The target is a high-potential iron-sulfur protein from Bacteriovoracales.

Target sequence: MDRRKFFMSGALGLASLVGARSVLANECKVGAEPAGKKVAKNKERLDYVVNAADAKSHAKYKAGSTCANCKFYKKAKEEGGYAPCPMLANKYVSNCGWCKSYAAAK

Starting nanobody, numbered sequentially rather than by an antibody scheme: EVQLVESGGGLVQAGGSLRLSCAASGSISKFEALGWYRQAPGKQRVVVASIISGGITDYSNSVKGRFTISRDNAKNTVYLQMNSLKPEDTAVYYCWLFDDTNGDYWGQGTQVTVSS

Structure prediction before any mutation:
């Protein structure tokens, strides 16, 4: 039995995962908001969304763009999938998020 | 290494105008973002207006249509034209630059007070 079929909800559920809920790479799971930090809210500014899936109809959105790969995302301060973004007053943004000021990190 | 000095703040009546200037000690053309934050008494510092690479500007909803951000790369200066001022615009206004290597650069701030 192929180990990859094992992760596709086969008869054997043993493995590193309880289920296959994380199989789809295009589904980003928004983490819990970090305690004691100011967190940016949906549509607060810059058409910000906590999950980029909600930006798919936005004229400036391009597939694969999230805060996780944005130049403004301060990754060194990331906590629980959130980090400060200076475009949103250094409030914590979800690494699944997106806003219209997105600029791809290199 | 880059130092920022704001000017143009002061006391003004509601409905009036002010123009803030931010003089940088070095080139501003290479920063990823630049703009203006403000901090009202007892509040957190918030973004008012920004310019990112490519010249795209953005404004907070509370100032959109009243404030205009601009830049002059030759003079290494960022401006904020503030029209139709309201008492709720009373704050210390900070010039701000950002690059992805060194993070935020701040000026000392300039007080704007709008009386009703």
């Amino acid at each position: 039995m192929d180990r990859r079929k094992f992760f596709m909800s086969g008869a054997l559920g043993l493995a590193s995962l309880v289920g296959a809920r994380s199989v789809l790479a295009n589904e980003c799971k928004v983490g819990a908001e970090p305690a004691g930090k100011k967190v940016a809210k949906n549509k607060e500014r810059l058409d910000y969304v906590v999950n980029a899936a909600d930006a798919k109809s936005h004229a400036k959105y391009k597939a694969g763009s999230t805060c996780a790969n944005c130049k403004f995302y301060k990754k060194a301060k990331e906590e629980g999938g959130y980090a400060p973004c200076p475009m949103l007053a250094n409030k914590y943004v979800s690494n699944c998020g997106w806003c219209k000021s997105y600029a791809a990190a290199k | 290494e880059v130092q920022l000095v704001e000017s143009g703040g002061g006391l003004v009546q509601a409905g009036g105008s002010l123009r803030l200037s931010c003089a940088a000690s070095g080139s501003i053309s290479k920063f990823e973002a630049l703009g203006w934050y403000r901090q009202a008494p007892g509040k957190q510092r918030v973004v008012v207006a920004s310019i990112i690479s490519g010249g795209i500007t953005d404004y907070s909803n509370s100032v959109k249509g009243r404030f205009t951000i601009s830049r002059d790369n030759a003079k290494n200066t960022v401006y904020l034209q503030m029209n139709s001022l309201k008492p709720e615009d009373t704050a210390v206004y900070y010039c701000w630059l950002f690059d992805d290597t060194n993070g935020d650069y701040w000026g000392q701030g300039t007080q704007v007070t709008v009386s009703s």

All structures here are predictions, and every verdict on binding is computed from them, not measured.

## Mutant 1

What does A33→G + D100→M do to the starting nanobody? The mutant is predicted to bind far worse. Binder A33, in CDR1, rests against target F72, while binder D100, in CDR3, only grazes target K71. Glycine removes a methyl group from beside the ring, and methionine removes a negative charge near the lysine. Either loss could matter, but the mutant cannot be placed reliably on the target, so its contacts are unknown.

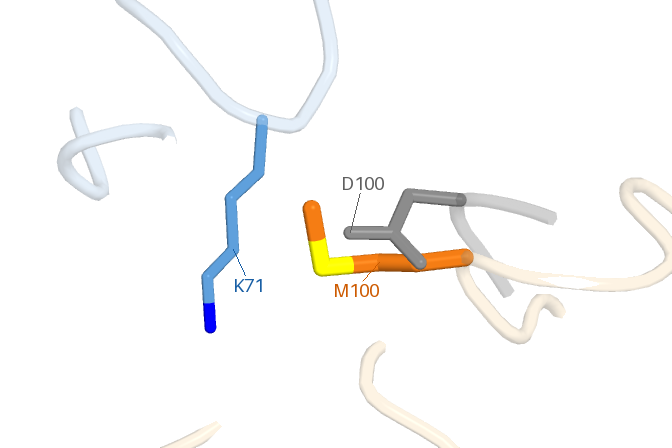
D100→M near target K71, overlaid on the earlier pose, with the old side chain gray, the new one orange and the target blue. The close-ups each come from a single predicted structure, whose polar contacts are dashed; only those that persist from model to model count as bonds in the text.

## Mutant 2

How does D58→E + Y59→K + F98→W + D100→P fare? It is expected to be a far weaker binder. In the starting design, D58 forms salt bridges with target R45 and K100, and F98 lies against target F72 and P86. No dependable arrangement emerges for the mutant. Larger side chains may fit these sites poorly, lysine at 59 may repel target R45, and proline may distort CDR3.

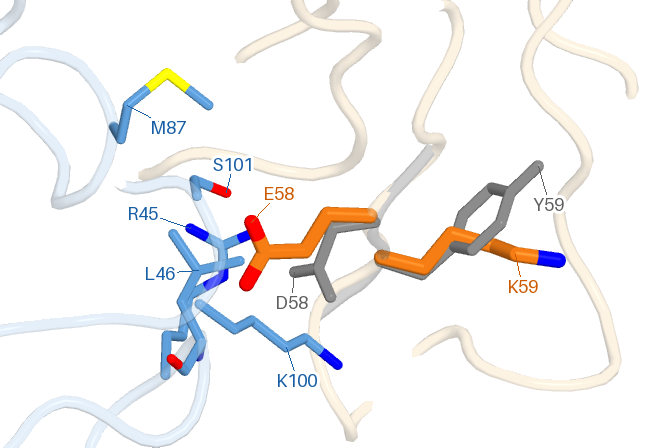
D58→E + Y59→K overlaid on the earlier pose, with target R45, L46 and K100.

## Mutant 3

What follows from S50→P + D100→E? Predicted binding is about the same. Binder P50 sits against target M87, which serine only brushes, and binder E100 makes fuller contact with target K71. Meanwhile, binder V47 loses touch with target A89. The gains and the loss may cancel, and the starting design remains the running best.

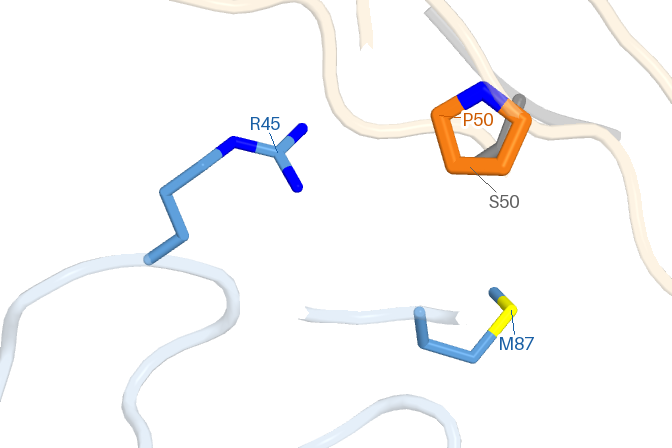
S50→P beside target R45 and M87.

## Mutant 4

Where does I56→F + D104→E lead? This mutant is predicted to bind more weakly. Binder I56 has no steady partner, whereas binder D104 forms a salt bridge with target K74 and a hydrogen bond with target N90. Glutamate keeps the charge but adds a carbon, which might upset that geometry. The modelled complex is too uncertain to confirm this.

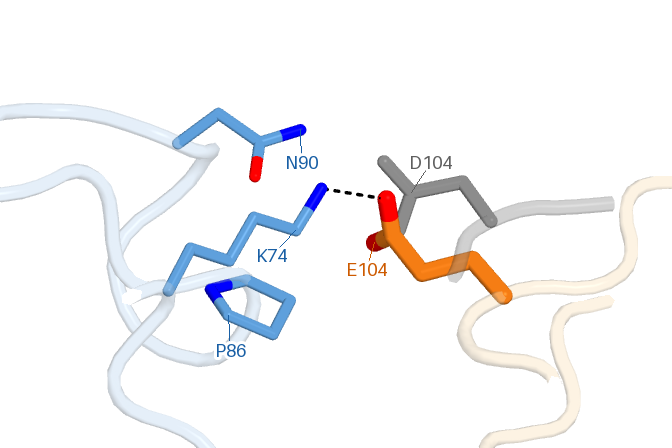
D104→E with target K74, P86 and N90.

## Mutant 5

What about D58→E + Y59→F + D104→E? It is predicted to bind worse, and its position on the target is unresolved. Two of the binder's salt-bridging aspartates grow longer, while Y59, which skims target R45, loses its hydroxyl. Since every charge is preserved, the result suggests that shape and reach matter alongside charge.

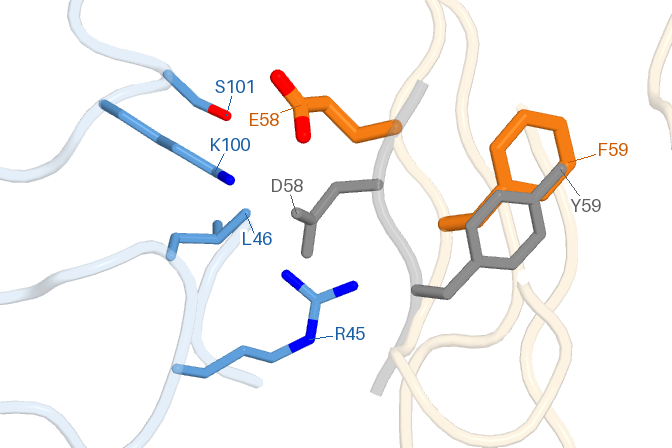
D58→E + Y59→F near target R45, L46 and K100.

## Mutant 6

How does the nanobody respond to D58→S + F98→G + D104→L? The prediction is for far weaker binding, with no trustworthy placement. The replacements remove the acids that pair with target R45, K100 and K74, along with the ring that meets target F72 and P86. Both charge pairing and nonpolar contact probably suffer, though their shares cannot be separated.

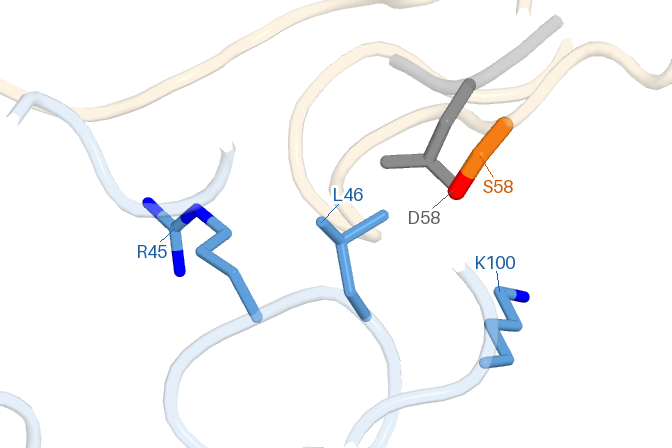
D58→S with target R45, L46 and K100.

## Mutant 7

What happens with I52→L + I56→F, both in CDR2? The mutant is predicted to bind more tightly. Binder L52 keeps the same partners as isoleucine, target F72, M87 and S101. Binder F56 now leans on target K100, and binder D100 also settles against target K71.

An aromatic ring can lie along the hydrocarbon stem of a lysine, which makes F56 a plausible contributor, although neither replacement is tested alone. Both carry forward in the new running best.

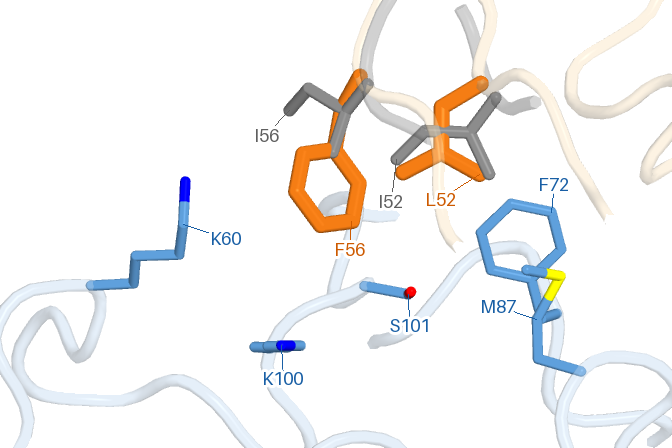
I52→L + I56→F among target F72, M87, K100 and S101.

## Mutant 8

What comes of adding T57→I + N102→Q + G103→T? The result is expected to be a far stronger binder. None of the three original residues has a steady target contact, and neither do I57 and T103. Binder Q102, in CDR3, hydrogen-bonds to the backbone of target K71 and Y73 and rests against target K74, while binder D100 gives up its contact with K71.

Glutamine's extra carbon probably brings its amide within reach of the target loop's backbone. The other two replacements may help indirectly by shaping the binder's loops. All three join the running best.

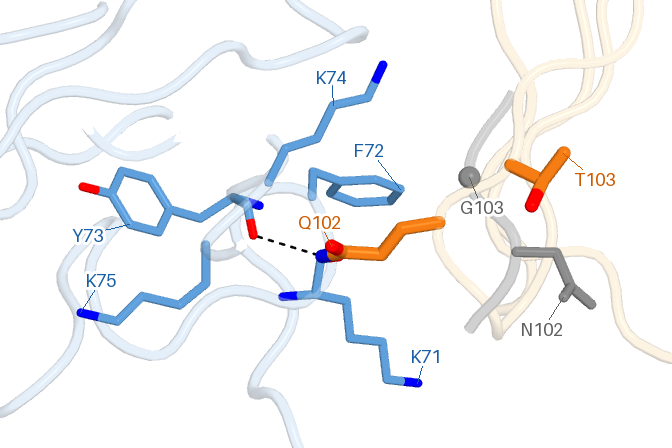
N102→Q + G103→T beside the target loop from K71 to K75.

## Mutant 9

How does F31→I + E32→D + L34→M, in CDR1, compare? It is predicted to bind about as well as the running best, and is not kept. Binder D32 preserves glutamate's salt bridge with target K71 and its contact with target F72, while binder positions 31 and 34 have no steady partners before or after. Elsewhere there is an apparently even trade: binder F56 gains target L46, and binder W96 loses target M87.

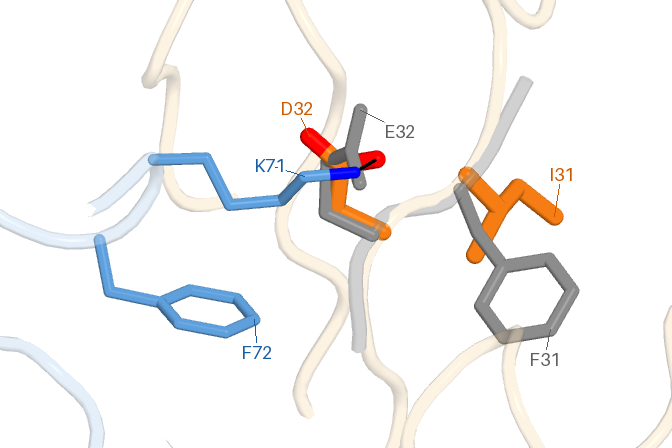
E32→D + F31→I with target K71 and F72.

## Mutant 10

What is the effect of S50→T + D104→G? This mutant is predicted to bind far more weakly, and its contacts cannot be read with confidence. Glycine cannot replace the salt bridge from binder D104 to target K74, and it may loosen CDR3. Threonine adds a branch at binder position 50, close to target M87, which could also contribute.

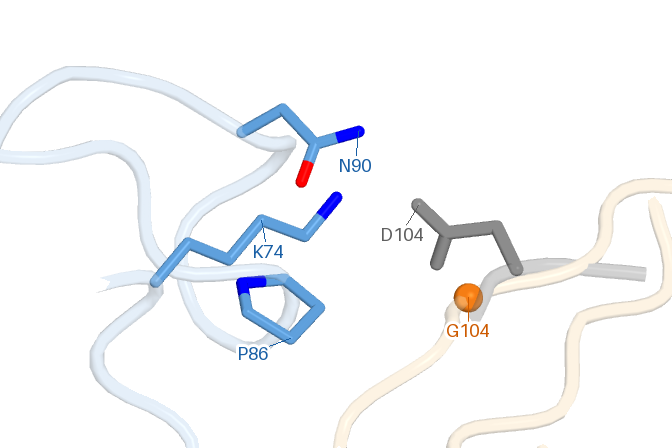
D104→G near target K74, P86 and N90.

## Mutant 11

How does A33→V + S50→Y + F56→I + W96→F turn out? It is expected to be a weaker binder, despite some new contacts. Binder V33 adds target M87, and binder Y50 meets M87 and hydrogen-bonds to target S101. However, binder I56 loses the ring's contacts with target K100 and S101, binder F96 keeps target P86 but not M87, and binder D58 parts from target L46. Extra bulk around M87 apparently does not repay these losses.

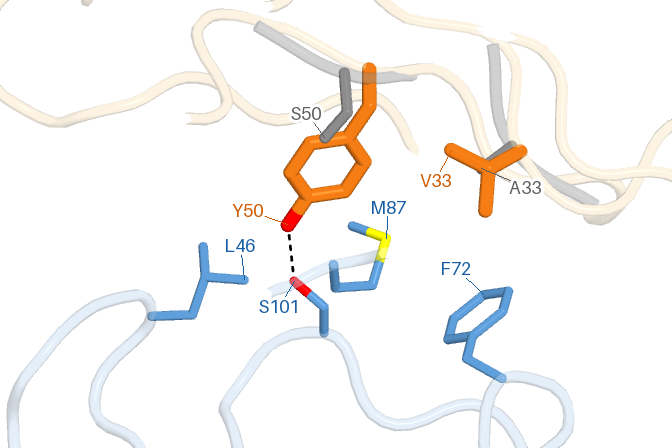
S50→Y + A33→V among target L46, F72, M87 and S101.

## Mutant 12

And S50→Y + F56→Y? The pair is predicted to bind worse. Binder Y50 again hydrogen-bonds to target S101, but binder Y56 only skims target K60, K100 and S101, and binder A33 loses target F72. A large ring at 50 may nudge its neighbours out of place, or the added hydroxyl at 56 may suit that site poorly.

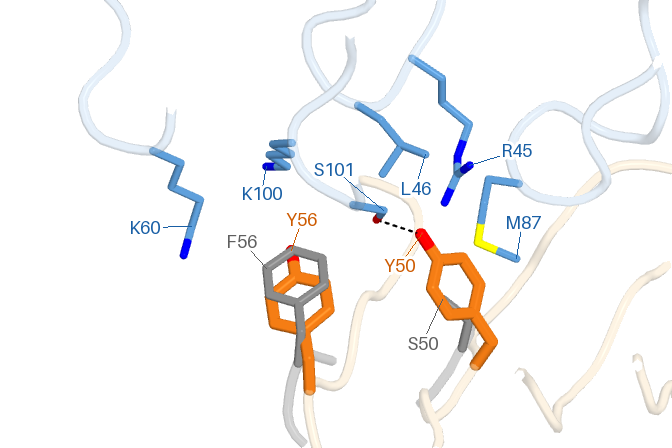
S50→Y + F56→Y with target K60, M87, K100 and S101.

## Mutant 13

What does E32→I + D58→F + W96→S + D104→N bring? It is predicted to bind far worse, with no clear docking position. The binder loses the charges that pair with target K71, R45 and K74, as well as the tryptophan that covers target P86 and M87. Removing so much negative charge opposite a basic surface is a likely cause, and the missing ring may add to it.

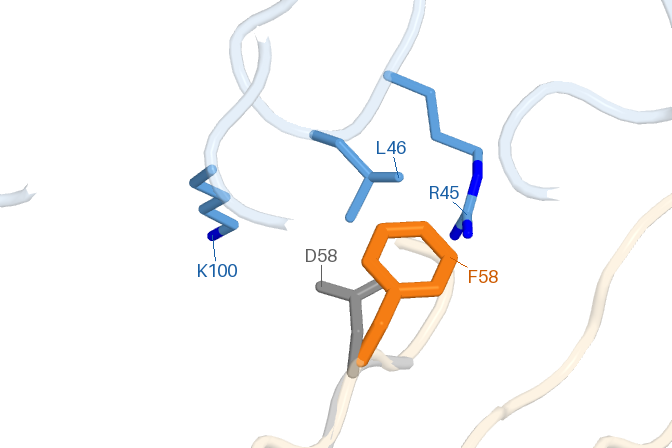
D58→F overlaid on the earlier pose, beside target R45, L46 and K100.

## Mutant 14

How does S50→V + F56→N + D104→N perform? A weaker binder is expected. Binder V50 makes fuller contact with target M87, but binder W96 loses that same partner. Binder N56 holds nothing steadily, unlike the ring it replaces, and binder N104 only brushes target K74, P86 and N90. The lost ring contacts and salt bridge probably outweigh anything valine adds.

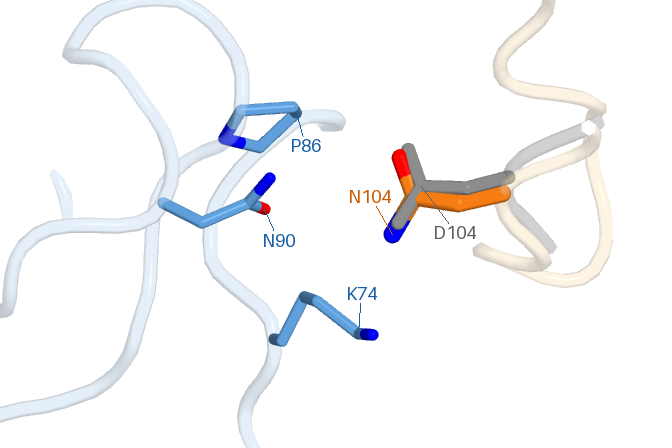
D104→N beside target K74, P86 and N90.

## Mutant 15

What results from E32→K + S50→I + F98→Y + D104→E? The mutant is predicted to bind far more weakly. Binder E32 pairs with target K71, so a lysine here would turn attraction into repulsion. That explanation is tentative, because the complex is not reliably modelled and the other replacements alter side chains facing target M87, F72 and K74.

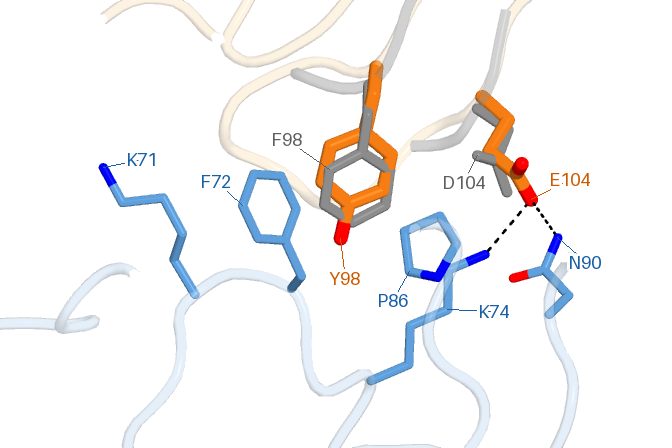
F98→Y + D104→E with target K71, F72, K74 and P86.

## Mutant 16

What does F98→Y + D104→E do without those other two replacements? It is predicted to bind worse than the running best. Binder Y98 keeps target F72 and P86, loses target K74, and gains a hydrogen bond to the backbone of target K71. Binder E104 retains the salt bridge with K74 and hydrogen-bonds to target N90, while binder F56 gains target K60. These mostly favorable contacts do not explain the decline.

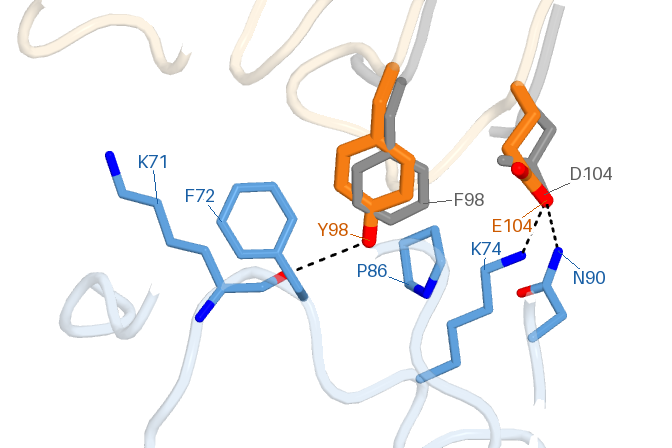
F98→Y + D104→E among target K71, F72, K74, P86 and N90.

## Mutant 17

Where does L52→F + F56→M leave the design? It is expected to be a far weaker binder. Binder F52 touches the same target residues as leucine, F72, M87 and S101, but binder M56 only grazes target K60 and K100, and binder D58 loses target L46. The larger residue at 52 may shift CDR2, and flexible methionine may be a poor substitute for a flat ring at 56.

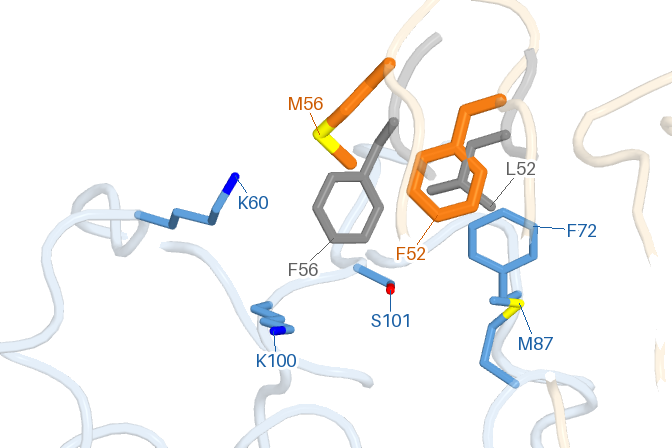
L52→F + F56→M near target K60, F72, M87, K100 and S101.

## Mutant 18

How about E32→S + F56→I + D104→S? This mutant is predicted to bind far worse. The salt bridges with target K71 and K74 disappear, and binder I56 merely brushes target K60. The losses spread, as binder Y37, V47 and L52 part from target A89, R45 and M87, respectively. New hydrogen bonds from binder S53 to target K71 and from binder D58 to target S101 appear too little to compensate.

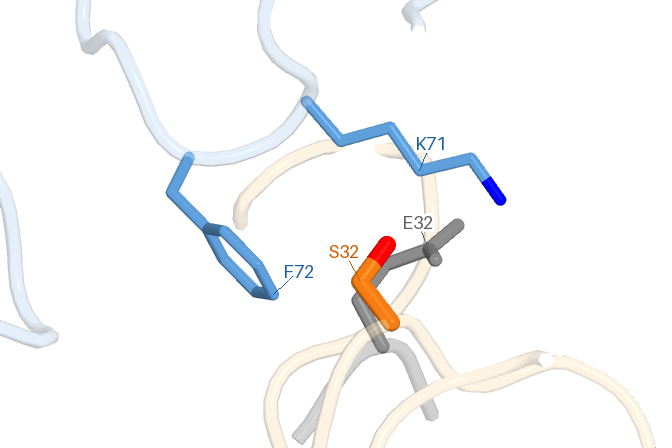
E32→S beside target K71 and F72.

## Mutant 19

What happens with F31→I + E32→D + L34→M + D104→Q? It is predicted to bind more tightly, and all four replacements enter the running best. The first three make no clear difference in mutant 9, so the comparison points to D104→Q, at least in this setting.

Binder Q104 exchanges the salt bridge for hydrogen bonds with target K74 and N90. Glutamine reaches farther than asparagine and, unlike glutamate, can both donate and accept hydrogen bonds, which may suit these partners. Binder D32 keeps the bridge to target K71, and binder S50 and F56 gain contact with target M87 and L46, respectively. The predicted gain comes even though binder W96 loses M87 and binder K30 lies near the like charge of target K106.

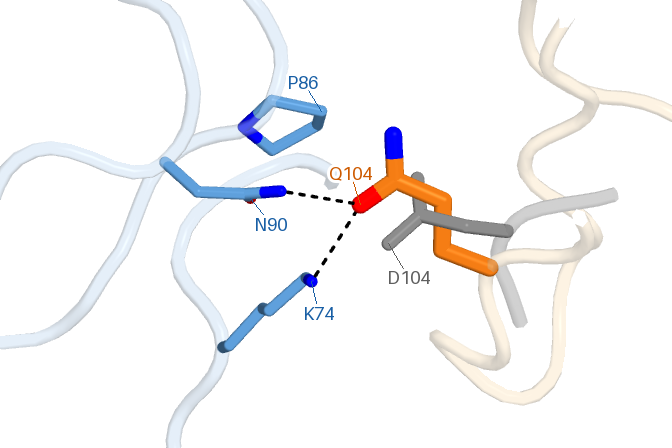
D104→Q with target K74, P86 and N90.

## What the predictions favor

Mutant 19 is the best design overall and is predicted to bind far more tightly than the start. It carries F31→I + E32→D + L34→M + I52→L + I56→F + T57→I + N102→Q + G103→T + D104→Q.

Final sequence: EVQLVESGGGLVQAGGSLRLSCAASGSISKIDAMGWYRQAPGKQRVVVASILSGGFIDYSNSVKGRFTISRDNAKNTVYLQMNSLKPEDTAVYYCWLFDDTQTQYWGQGTQVTVSS

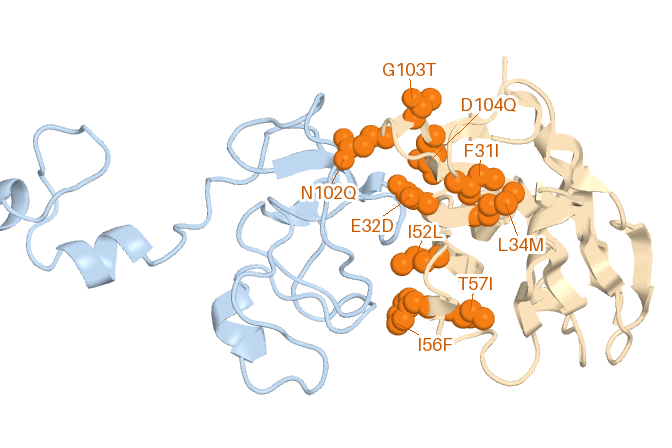
The final complex, with the target pale blue, the binder pale orange and side chains that differ from the start as orange spheres.

The predictions favor a binder that covers the target's nonpolar F72, P86 and M87 while offering partners to the nearby lysines and arginine. On the binder, small A33 and S50, medium-sized L52, and aromatic W96 and F98 provide that cover. Phenylalanine at 56 extends it to target L46, K100 and S101. The binder's framework also contributes: Y37 hydrogen-bonds to the backbone of target P86, Q44 to target K38, and V47 rests against target R45, L88 and A89.

Acids are favored at binder positions 32 and 58, with aspartate or glutamate facing target K71 and aspartate facing target R45. In CDR3, the best design uses glutamine at 102 to reach the backbone of target K71, Y73 and K75, and glutamine at 104 to engage target K74 and N90.

The warnings are less certain, because they come from combined replacements. Predicted binding falls in every mutant that removes the acid at 32, replaces D58, W96 or F98, gives up F56, or puts an aromatic ring at 50 or 52. The same holds for every residue tried at 104 other than aspartate and glutamine. Even a replacement that preserves charge or adds a hydrogen bond deserves caution, since the favored designs add contacts while keeping most of the existing interface in place.